# Minibinder mutations against a Lachnospiraceae amidophosphoribosyltransferase

The target is amidophosphoribosyltransferase from Lachnospiraceae bacterium.

Target sequence: MRIADRIVDIVYPRRCPVCDDAVTGPGHFICEECADSFTGVEDPYCMKCGSPLKDSGTVMCRDCVRRDHDFVSGRAAFLYDDLLKESVYRFKYGGRAEYADYYADILAKNLEPYIKSCGADAIIPIPLHPGRLRKRGYNQAGLLAAGLSRHFDIPLRNDILSRPVKTGAQKSLGAGQRQNNLKKAFKIDSDVVKLKNTLLVDDIYTTGATMDAAAGCLKAAGVRNVYYVVLGIANVD

Starting binder sequence: MSLLEELKKELNKKEKEILEYLLEEIGIDVDNIFMEVDNVDLTDEEWEIADKVIEKLFKVMKKRGMKFFR

Here is the predicted structure of the unmutated complex.
Amino acid sequence: MRIADRIVDIVYPRRCPVCDDAVTGPGHFICEECADSFTGVEDPYCMKCGSPLKDSGTVMCRDCVRRDHDFVSGRAAFLYDDLLKESVYRFKYGGRAEYADYYADILAKNLEPYIKSCGADAIIPIPLHPGRLRKRGYNQAGLLAAGLSRHFDIPLRNDILSRPVKTGAQKSLGAGQRQNNLKKAFKIDSDVVKLKNTLLVDDIYTTGATMDAAAGCLKAAGVRNVYYVVLGIANVD
Amino acid sequence: MSLLEELKKELNKKEKEILEYLLEEIGIDVDNIFMEVDNVDLTDEEWEIADKVIEKLFKVMKKRGMKFFR
Repeated sequence: MRIADRIVDIVYPRRCPVCDDAVTGPGHFICEECADSFTGVEDPYCMKCGSPLKDSGTVMCRDCVRRDHDFVSGRAAFLYDDLLKESVYRFKYGGRAEYADYYADILAKNLEPYIKSCGADAIIPIPLHPGRLRKRGYNQAGLLAAGLSRHFDIPLRNDILSRPVKTGAQKSLGAGQRQNNLKKAFKIDSDVVKLKNTLLVDDIYTTGATMDAAAGCLKAAGVRNVYYVVLGIANVD
Repeated sequence: MSLLEELKKELNKKEKEILEYLLEEIGIDVDNIFMEVDNVDLTDEEWEIADKVIEKLFKVMKKRGMKFFR
């Protein structure tokens, strides 16, 4: 071990995903006092999308009863409360890429039976727009997916989904009202004919629009079953 | 004063236009749009404006007493 590596660890310590204080000791992802601070999703939850249910007598939330989703099912590890909101804000906007190590660990631990049951041939992160990737320096879903790929030994496929780039003329802010065409939110960059089951990964599920678009895109290309996992869920309906 | 009204007081004209677009496209309350903004198709220029809106939103939420809550 080089002395320079130890000096970097002292000057630039890993930050805790909960409190954002420096974490003591190499190899630790979170403060001991902060471990298990996020609130897990517990029964009852929607069998389709994983959102918490108010009524113990139901198996699907109102959104999933009203709408067909192209995904088979999905699960979230945690409730999207203020603690998780602030943590994920730092993850996305505060340069805290290292939070992904803890997030992937707790995703894997909380959702292991579900993930194994999917029988996934590939783990596919929800892609970040190329411009956002350049500015942020990482795709947060990509970091989570990489951690899950290592944990479950399922191939990571960063090369299947991407976001197309809009033309400058259609993106002018000075044009008044504009329409955003969600029909082309994603495109397929690789042949997926041999993928039977896929596991999509993202940080947060809210309305399900992103998962619907991604699942629809994959199914149209020939994938049979699309599943997902997310770190947090905020079913706002 | 609502969170949305308080946020709008901190925004210039272009930031307000982007905020209204995000609220319409995402279809959720302003306190939750923060996590979905990456999923909306925007230009690089629009994302720069959206980032300022999100930063101001978070600052306003913190001033209003948004804290770790369980």

All structures and effects on binding are computed estimates, and none has been tested by experiment.

## Phe34→Val and Trp47→Asp

The candidate carrying Phe34→Val and Trp47→Asp underperforms its parent, the starting binder, in silico and is set aside. In binder helix 3, Phe34 rests against target Lys85, Tyr89 and Tyr93; valine retains only the Tyr93 packing and adds a backbone hydrogen bond to Lys92. In helix 4, Asp47 trades tryptophan's packing on target His129 and Arg132 for a salt bridge with Arg132. Lost packing at either site could be responsible.

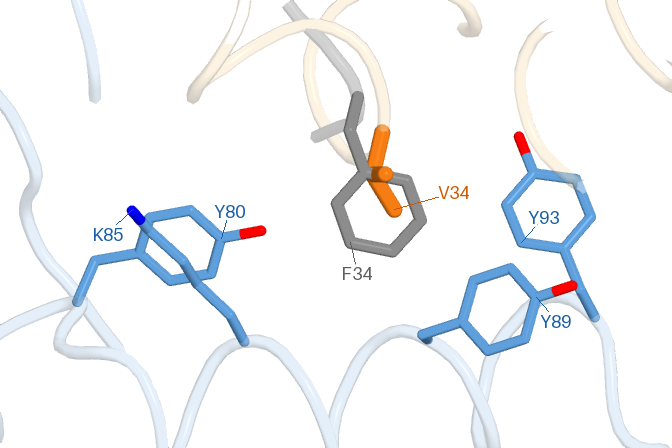
Phe34→Val beside target Tyr80, Lys85, Tyr89 and Tyr93, with the old side chain in gray, the new one in orange and target residues in blue. The close-ups each come from a single predicted structure, whose polar contacts are dashed; only those that persist from model to model count as bonds in the text.

## Ile28→His

Ile28→His is about level with the parent by the score and is not adopted. This binder loop residue gives up packing on target Val236 and merely grazes Thr206 and Thr207, suggesting that the original contact contributes little.

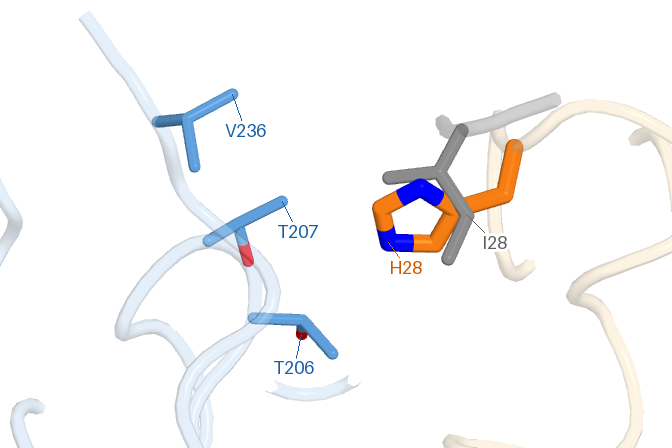
Ile28→His with target Thr206, Thr207 and Val236.

## Ile54→Trp and Lys67→His

The calculation strongly disfavors Ile54→Trp with Lys67→His, so the parent stands. Ile54, in binder helix 4, packs against target Tyr93, whereas the bulkier tryptophan finds no lasting contact. Binder loop position 67 is marginal both before and after, brushing target Asp82 and then Glu86. Position 54 is the likelier cause, although the mutations are not separated.

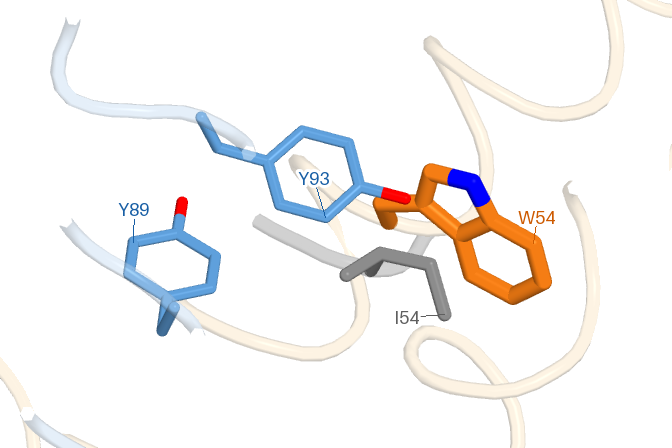
Ile54→Trp near target Tyr89 and Tyr93.

## Phe34→Leu

Phe34→Leu is superior by the score and becomes the parent. Leucine loses the contact with target Lys85 but still packs on Tyr89 and Tyr93, and its backbone hydrogen-bonds to Tyr93. The binder shifts, bringing its Phe58 and Phe69 onto target Tyr93 and its Phe68 onto Tyr89. The smaller, flexible side chain may let these rings settle around the tyrosines.

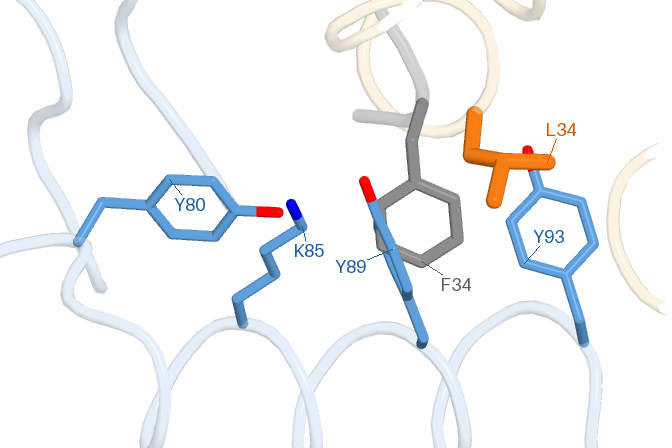
Phe34→Leu among target Tyr80, Lys85, Tyr89 and Tyr93.

## Ile54→Asp

With Ile54→Asp, the candidate underperforms by a wide margin in silico and is dropped. Aspartate forms a salt bridge with target Arg132 but abandons Tyr93, while binder Phe69 leaves target Arg90, Tyr93 and Gly94. The new charge pair apparently cannot replace this nonpolar packing.

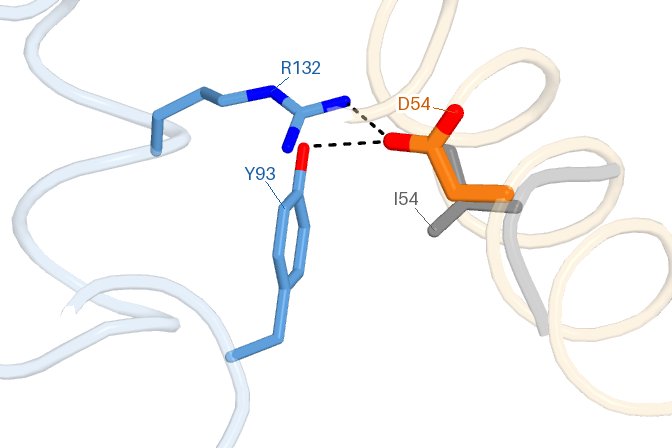
Ile54→Asp with target Tyr93 and Arg132.

## Asp31→Asn and Ile54→Leu

Together, Asp31→Asn and Ile54→Leu are disfavored by the calculation, and neither is kept. Position 31, in binder helix 3, only skims target Lys85 and Tyr89 with either residue. Leu54 loses target Tyr93 and has just a faint contact with Arg132. Isoleucine's branching pattern may matter beyond its hydrophobicity, though removing the charge at 31 could also contribute.

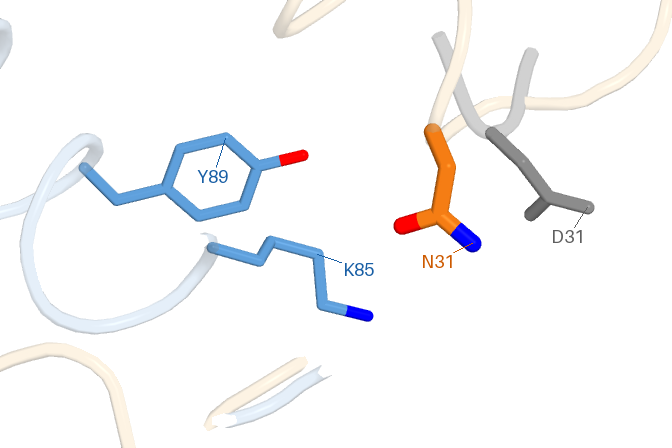
Asp31→Asn near target Lys85 and Tyr89.

## Asp51→Ile

Asp51→Ile is far inferior by the score, leaving the parent in place. In binder helix 4, Asp51 forms a salt bridge with target Arg132 and lies against Lys135. Isoleucine packs on target Tyr93 instead, and the binder moves. Target Arg132 gains hydrogen bonds to the binder backbone but also loses its salt bridge with binder Asp38, so the disruption extends beyond the mutated site.

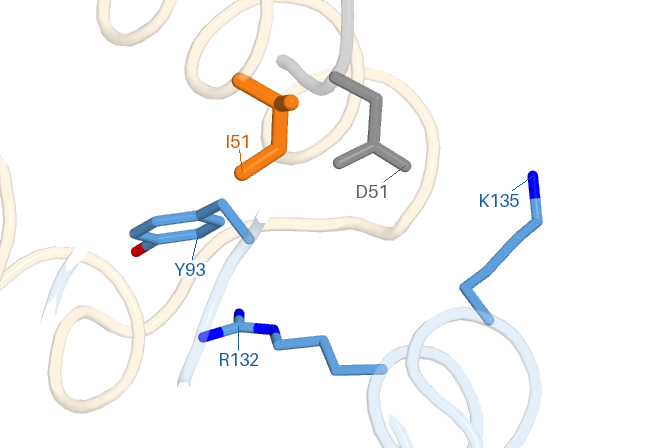
Asp51→Ile with target Tyr93, Arg132 and Lys135.

## Asp51→Tyr

The Asp51→Tyr candidate underperforms in silico and is not retained. Tyrosine packs against target Arg132 but cannot pair with its charge. Salt bridges gained from binder Glu46 and Glu48 to target Arg178 and Lys135 do not compensate. Both substitutions at 51 suggest that this basic patch prefers a carboxylate.

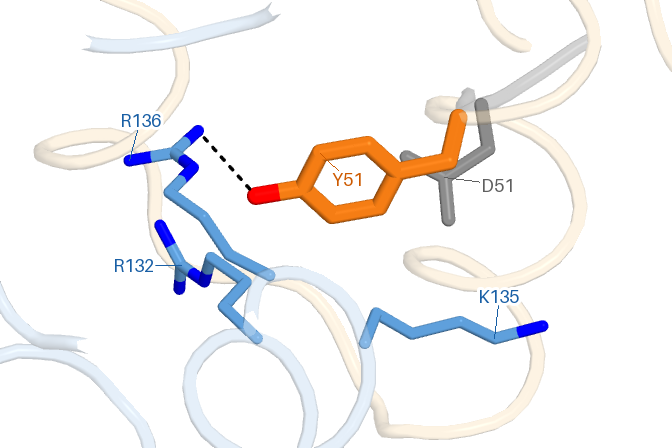
Asp51→Tyr beside target Arg132, Lys135 and Arg136.

## Ile54→Ala

Ile54→Ala is heavily disfavored by the calculation and is discarded. Alanine scarcely reaches target Tyr93, and binder Phe69 again loses target Arg90, Tyr93 and Gly94. Every replacement at 54 has given up the Tyr93 packing, which points to a need for isoleucine's particular size and shape.

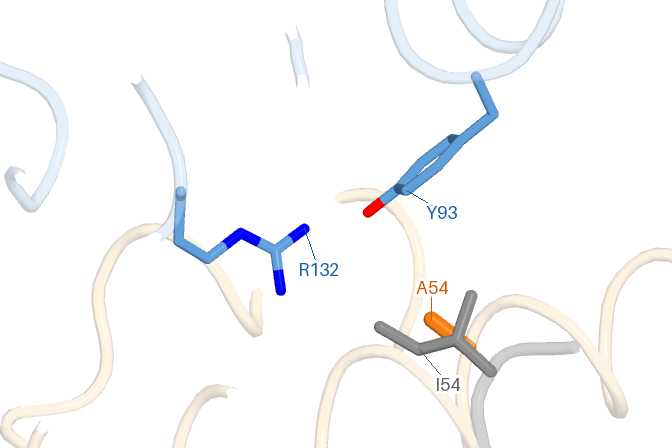
Ile54→Ala with target Tyr93 and Arg132.

## Phe68→Trp

By the score, Phe68→Trp is inferior, and phenylalanine stays. Either ring in this binder loop packs on target Glu86 and Tyr89, and the candidate even gains a backbone hydrogen bond between binder Asp31 and target Tyr89. The contacts do not explain the decline.

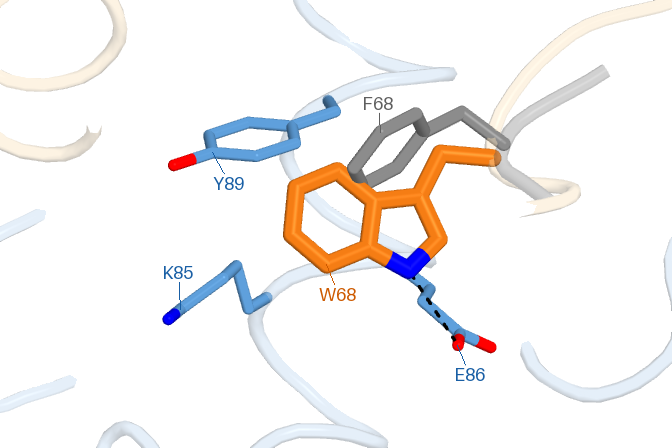
Phe68→Trp near target Lys85, Glu86 and Tyr89.

## Met35→His

Met35→His performs about as well as the parent in silico and is not carried forward. Histidine, in binder helix 3, preserves methionine's packing on target Tyr80, Ile204 and Thr206 but loses the backbone hydrogen bond to Lys92. As the binder repositions, its Lys62 pairs with target Glu86 and its Phe68 leaves Tyr89. Gains and losses may roughly cancel.

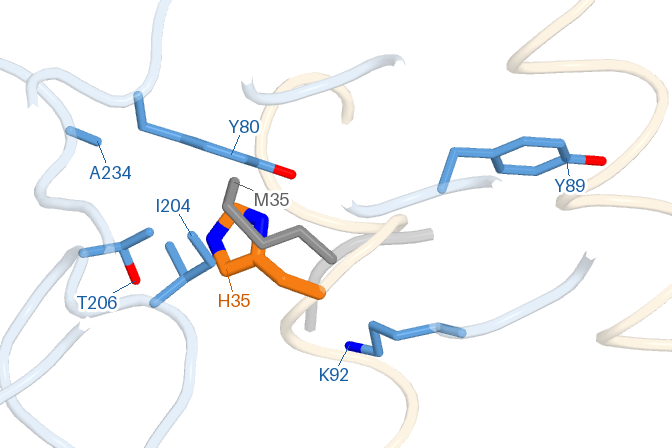
Met35→His with target Tyr80, Lys92, Ile204 and Thr206.

## Leu34→Trp

The calculation disfavors Leu34→Trp, so leucine remains. Tryptophan keeps leucine's contacts and also reaches target Tyr80, Lys85 and Val88. However, the binder is displaced: its Met35 loses target Lys92 and Thr206, and its Phe69 loses Arg90. As with the original phenylalanine, a large ring here seems to compromise the fit of other residues.

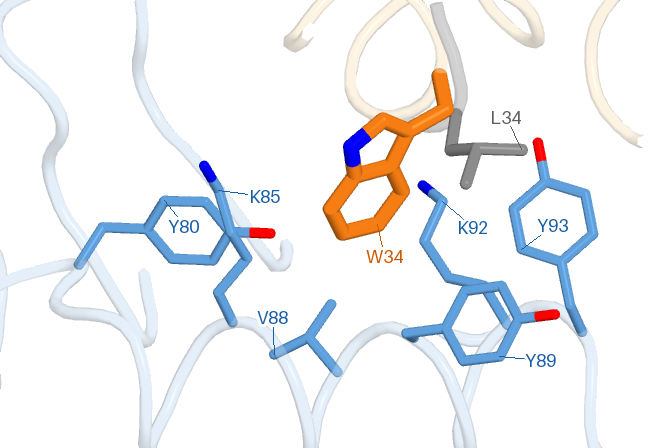
Leu34→Trp among target Tyr80, Lys85, Val88, Tyr89 and Tyr93.

## Asp41→Asn

Asp41→Asn outperforms the parent in silico and replaces it. Both residues pack on target Lys166 from the loop between binder helices 3 and 4. Binder Glu46 now forms a salt bridge with that lysine, while binder Glu25 and Phe58 gain packing on target Asn180 and Tyr89. Neutralizing position 41 may let the neighboring residues arrange more favorably.

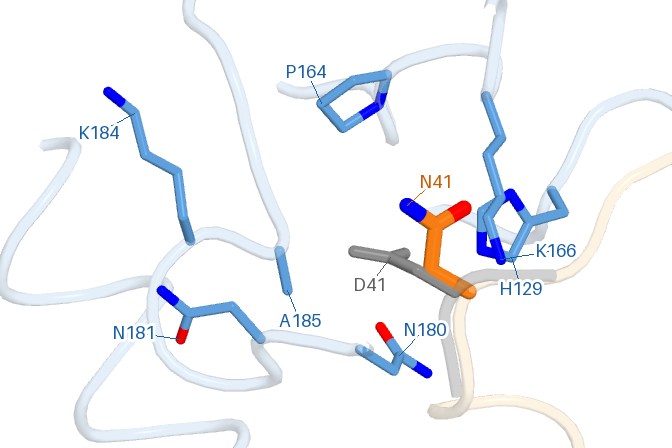
Asp41→Asn near target His129, Pro164 and Lys166.

## Phe58→Tyr

Phe58→Tyr yields a candidate that is inferior by the score and is passed over. In binder helix 4, Phe58 contacts target Tyr89 and Tyr93. Tyrosine keeps Tyr89 and hydrogen-bonds to target Glu86 but leaves Tyr93. The binder shifts, and its Leu34 loses the backbone hydrogen bond to Tyr93. The hydroxyl plausibly draws the ring away from a more useful contact.

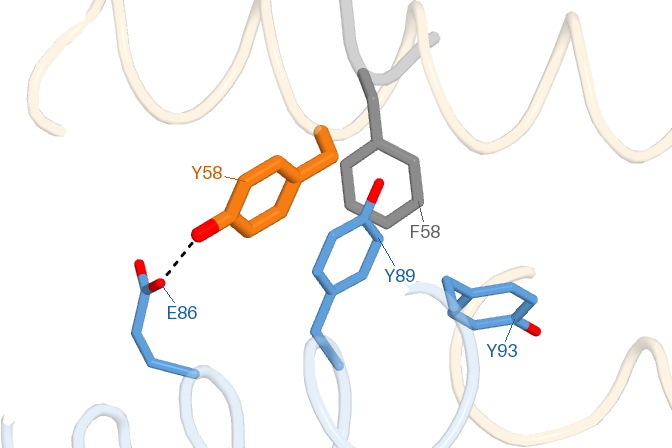
Phe58→Tyr with target Glu86, Tyr89 and Tyr93.

## Phe69→Met

Phe69→Met is disfavored by the calculation, and the parent is unchanged. From the binder's terminal loop, Phe69 lies against target Arg90, Tyr93 and Gly94, whereas methionine makes only glancing contact with Asp20 and Arg90. A flat, nonpolar ring probably suits this surface better than a flexible chain.

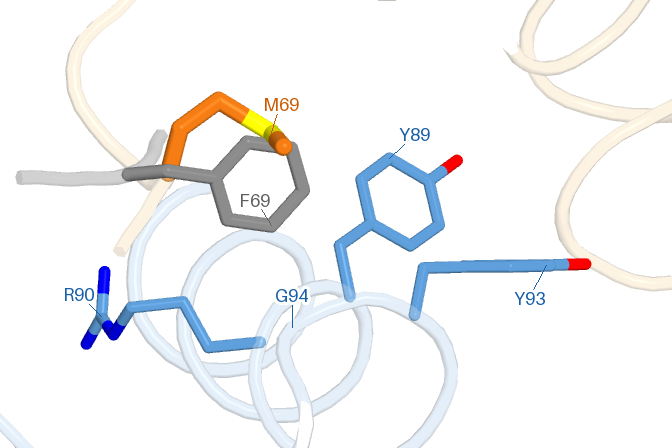
Phe69→Met beside target Tyr89, Arg90, Tyr93 and Gly94.

## Asn32→Leu and Asn41→Gln

Combining Asn32→Leu and Asn41→Gln gives a candidate that is superior by the score and becomes the parent. Asn32, in binder helix 3, has no persistent partner, while leucine packs on target Thr206. Gln41 stays against target Lys166, although binder Glu46 loses its salt bridge there. Binder Met35 gains packing on target Ile204, and binder Asp51 pairs with Lys135. Added nonpolar contact is a plausible benefit, but neither mutation is tested alone.

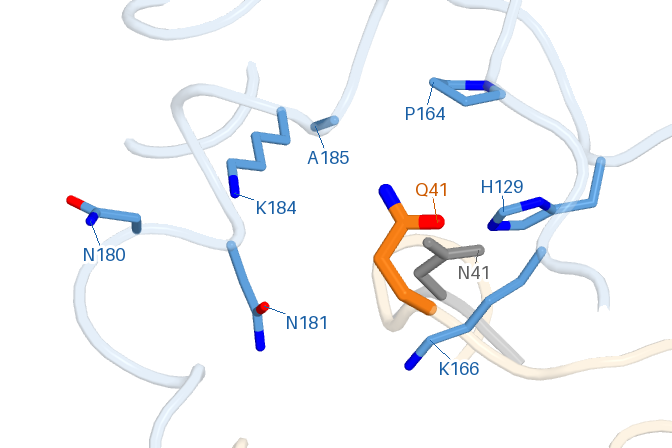
Asn41→Gln near target His129, Pro164 and Lys166.

## Leu32→Tyr and Phe69→Tyr

The pair Leu32→Tyr and Phe69→Tyr underperforms sharply in silico and is not adopted. Binder Tyr32 contacts target Val236 in place of Thr206. Binder Tyr69 loses target Arg90 and Tyr93 and hardly meets Gly94. That loss resembles the one with methionine at 69, but either mutation could account for the outcome.

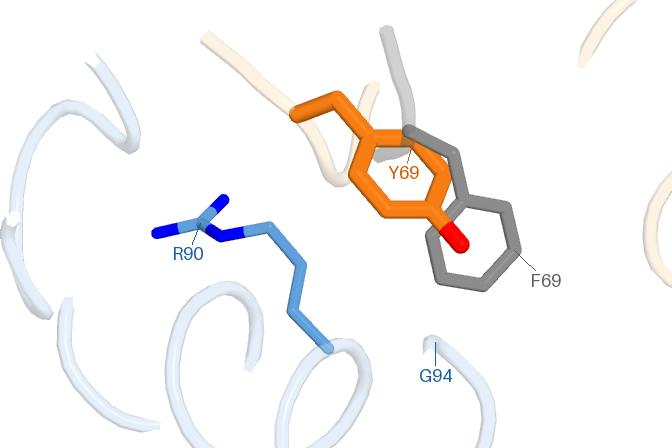
Phe69→Tyr with target Arg90 and Gly94, the old binder superimposed on the new pose.

## Asp31→Glu and Glu36→Arg

Asp31→Glu with Glu36→Arg, both in binder helix 3, is far inferior by the score, and the parent is kept. Glu31 retains the salt bridge with target Lys85 but loses the packing on it and the hydrogen bond to Tyr89. Arg36 still hydrogen-bonds to target Thr206, yet neither it nor binder Leu32 packs there. Lost packing and charge reversal near a basic surface may both contribute.

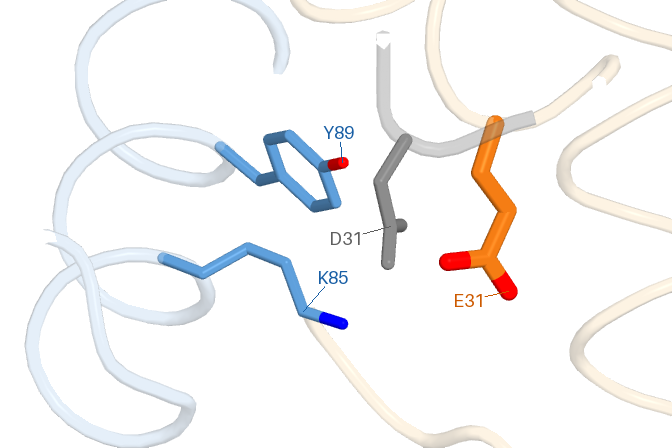
Asp31→Glu with target Lys85 and Tyr89.

## The resulting design

The best design carries Asn32→Leu, Phe34→Leu and Asp41→Gln relative to the start. It far outperforms the starting binder in silico, and its interface is predicted with confidence.

Final binder sequence: MSLLEELKKELNKKEKEILEYLLEEIGIDVDLILMEVDNVQLTDEEWEIADKVIEKLFKVMKKRGMKFFR

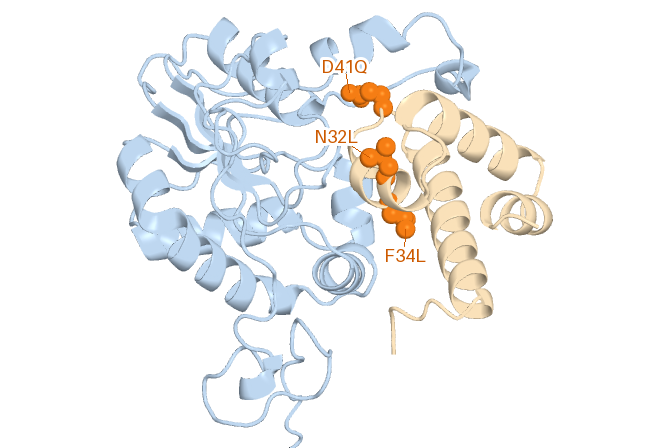
The whole final complex, with the target in pale blue, the binder in pale orange and side chains that differ from the start as orange spheres.

## What the predictions favor

The predictions favor closely fitted nonpolar side chains around target Tyr89 and Tyr93: leucine at binder position 34, isoleucine at 54, and phenylalanine at 58, 68 and 69. Larger rings, added hydroxyls and trimmed side chains are best avoided here, particularly where they cost contact with Tyr93.

The target's basic patch calls for acidic partners. Binder Asp51 pairs with target Arg132 and Lys135, and uncharged replacements are disfavored. Binder Asp38, which pairs with target Arg132 and Arg136, and Asp44, which pairs with Arg134, fit this pattern but are not varied. Binder Trp47 adds packing on target His129 and Arg132.

Around target Thr206, the preferred binder has Leu32, Met35 and Glu36, with histidine tolerated at 35. It also keeps Asp31 against target Lys85 and Tyr89. The evidence for positions 31, 32, 36 and 47 comes only from paired mutations. At binder position 41, a neutral amide is favored over aspartate despite the adjacent target Lys166. A new salt bridge or hydrogen bond is generally not predicted to improve binding when it displaces well-fitted packing.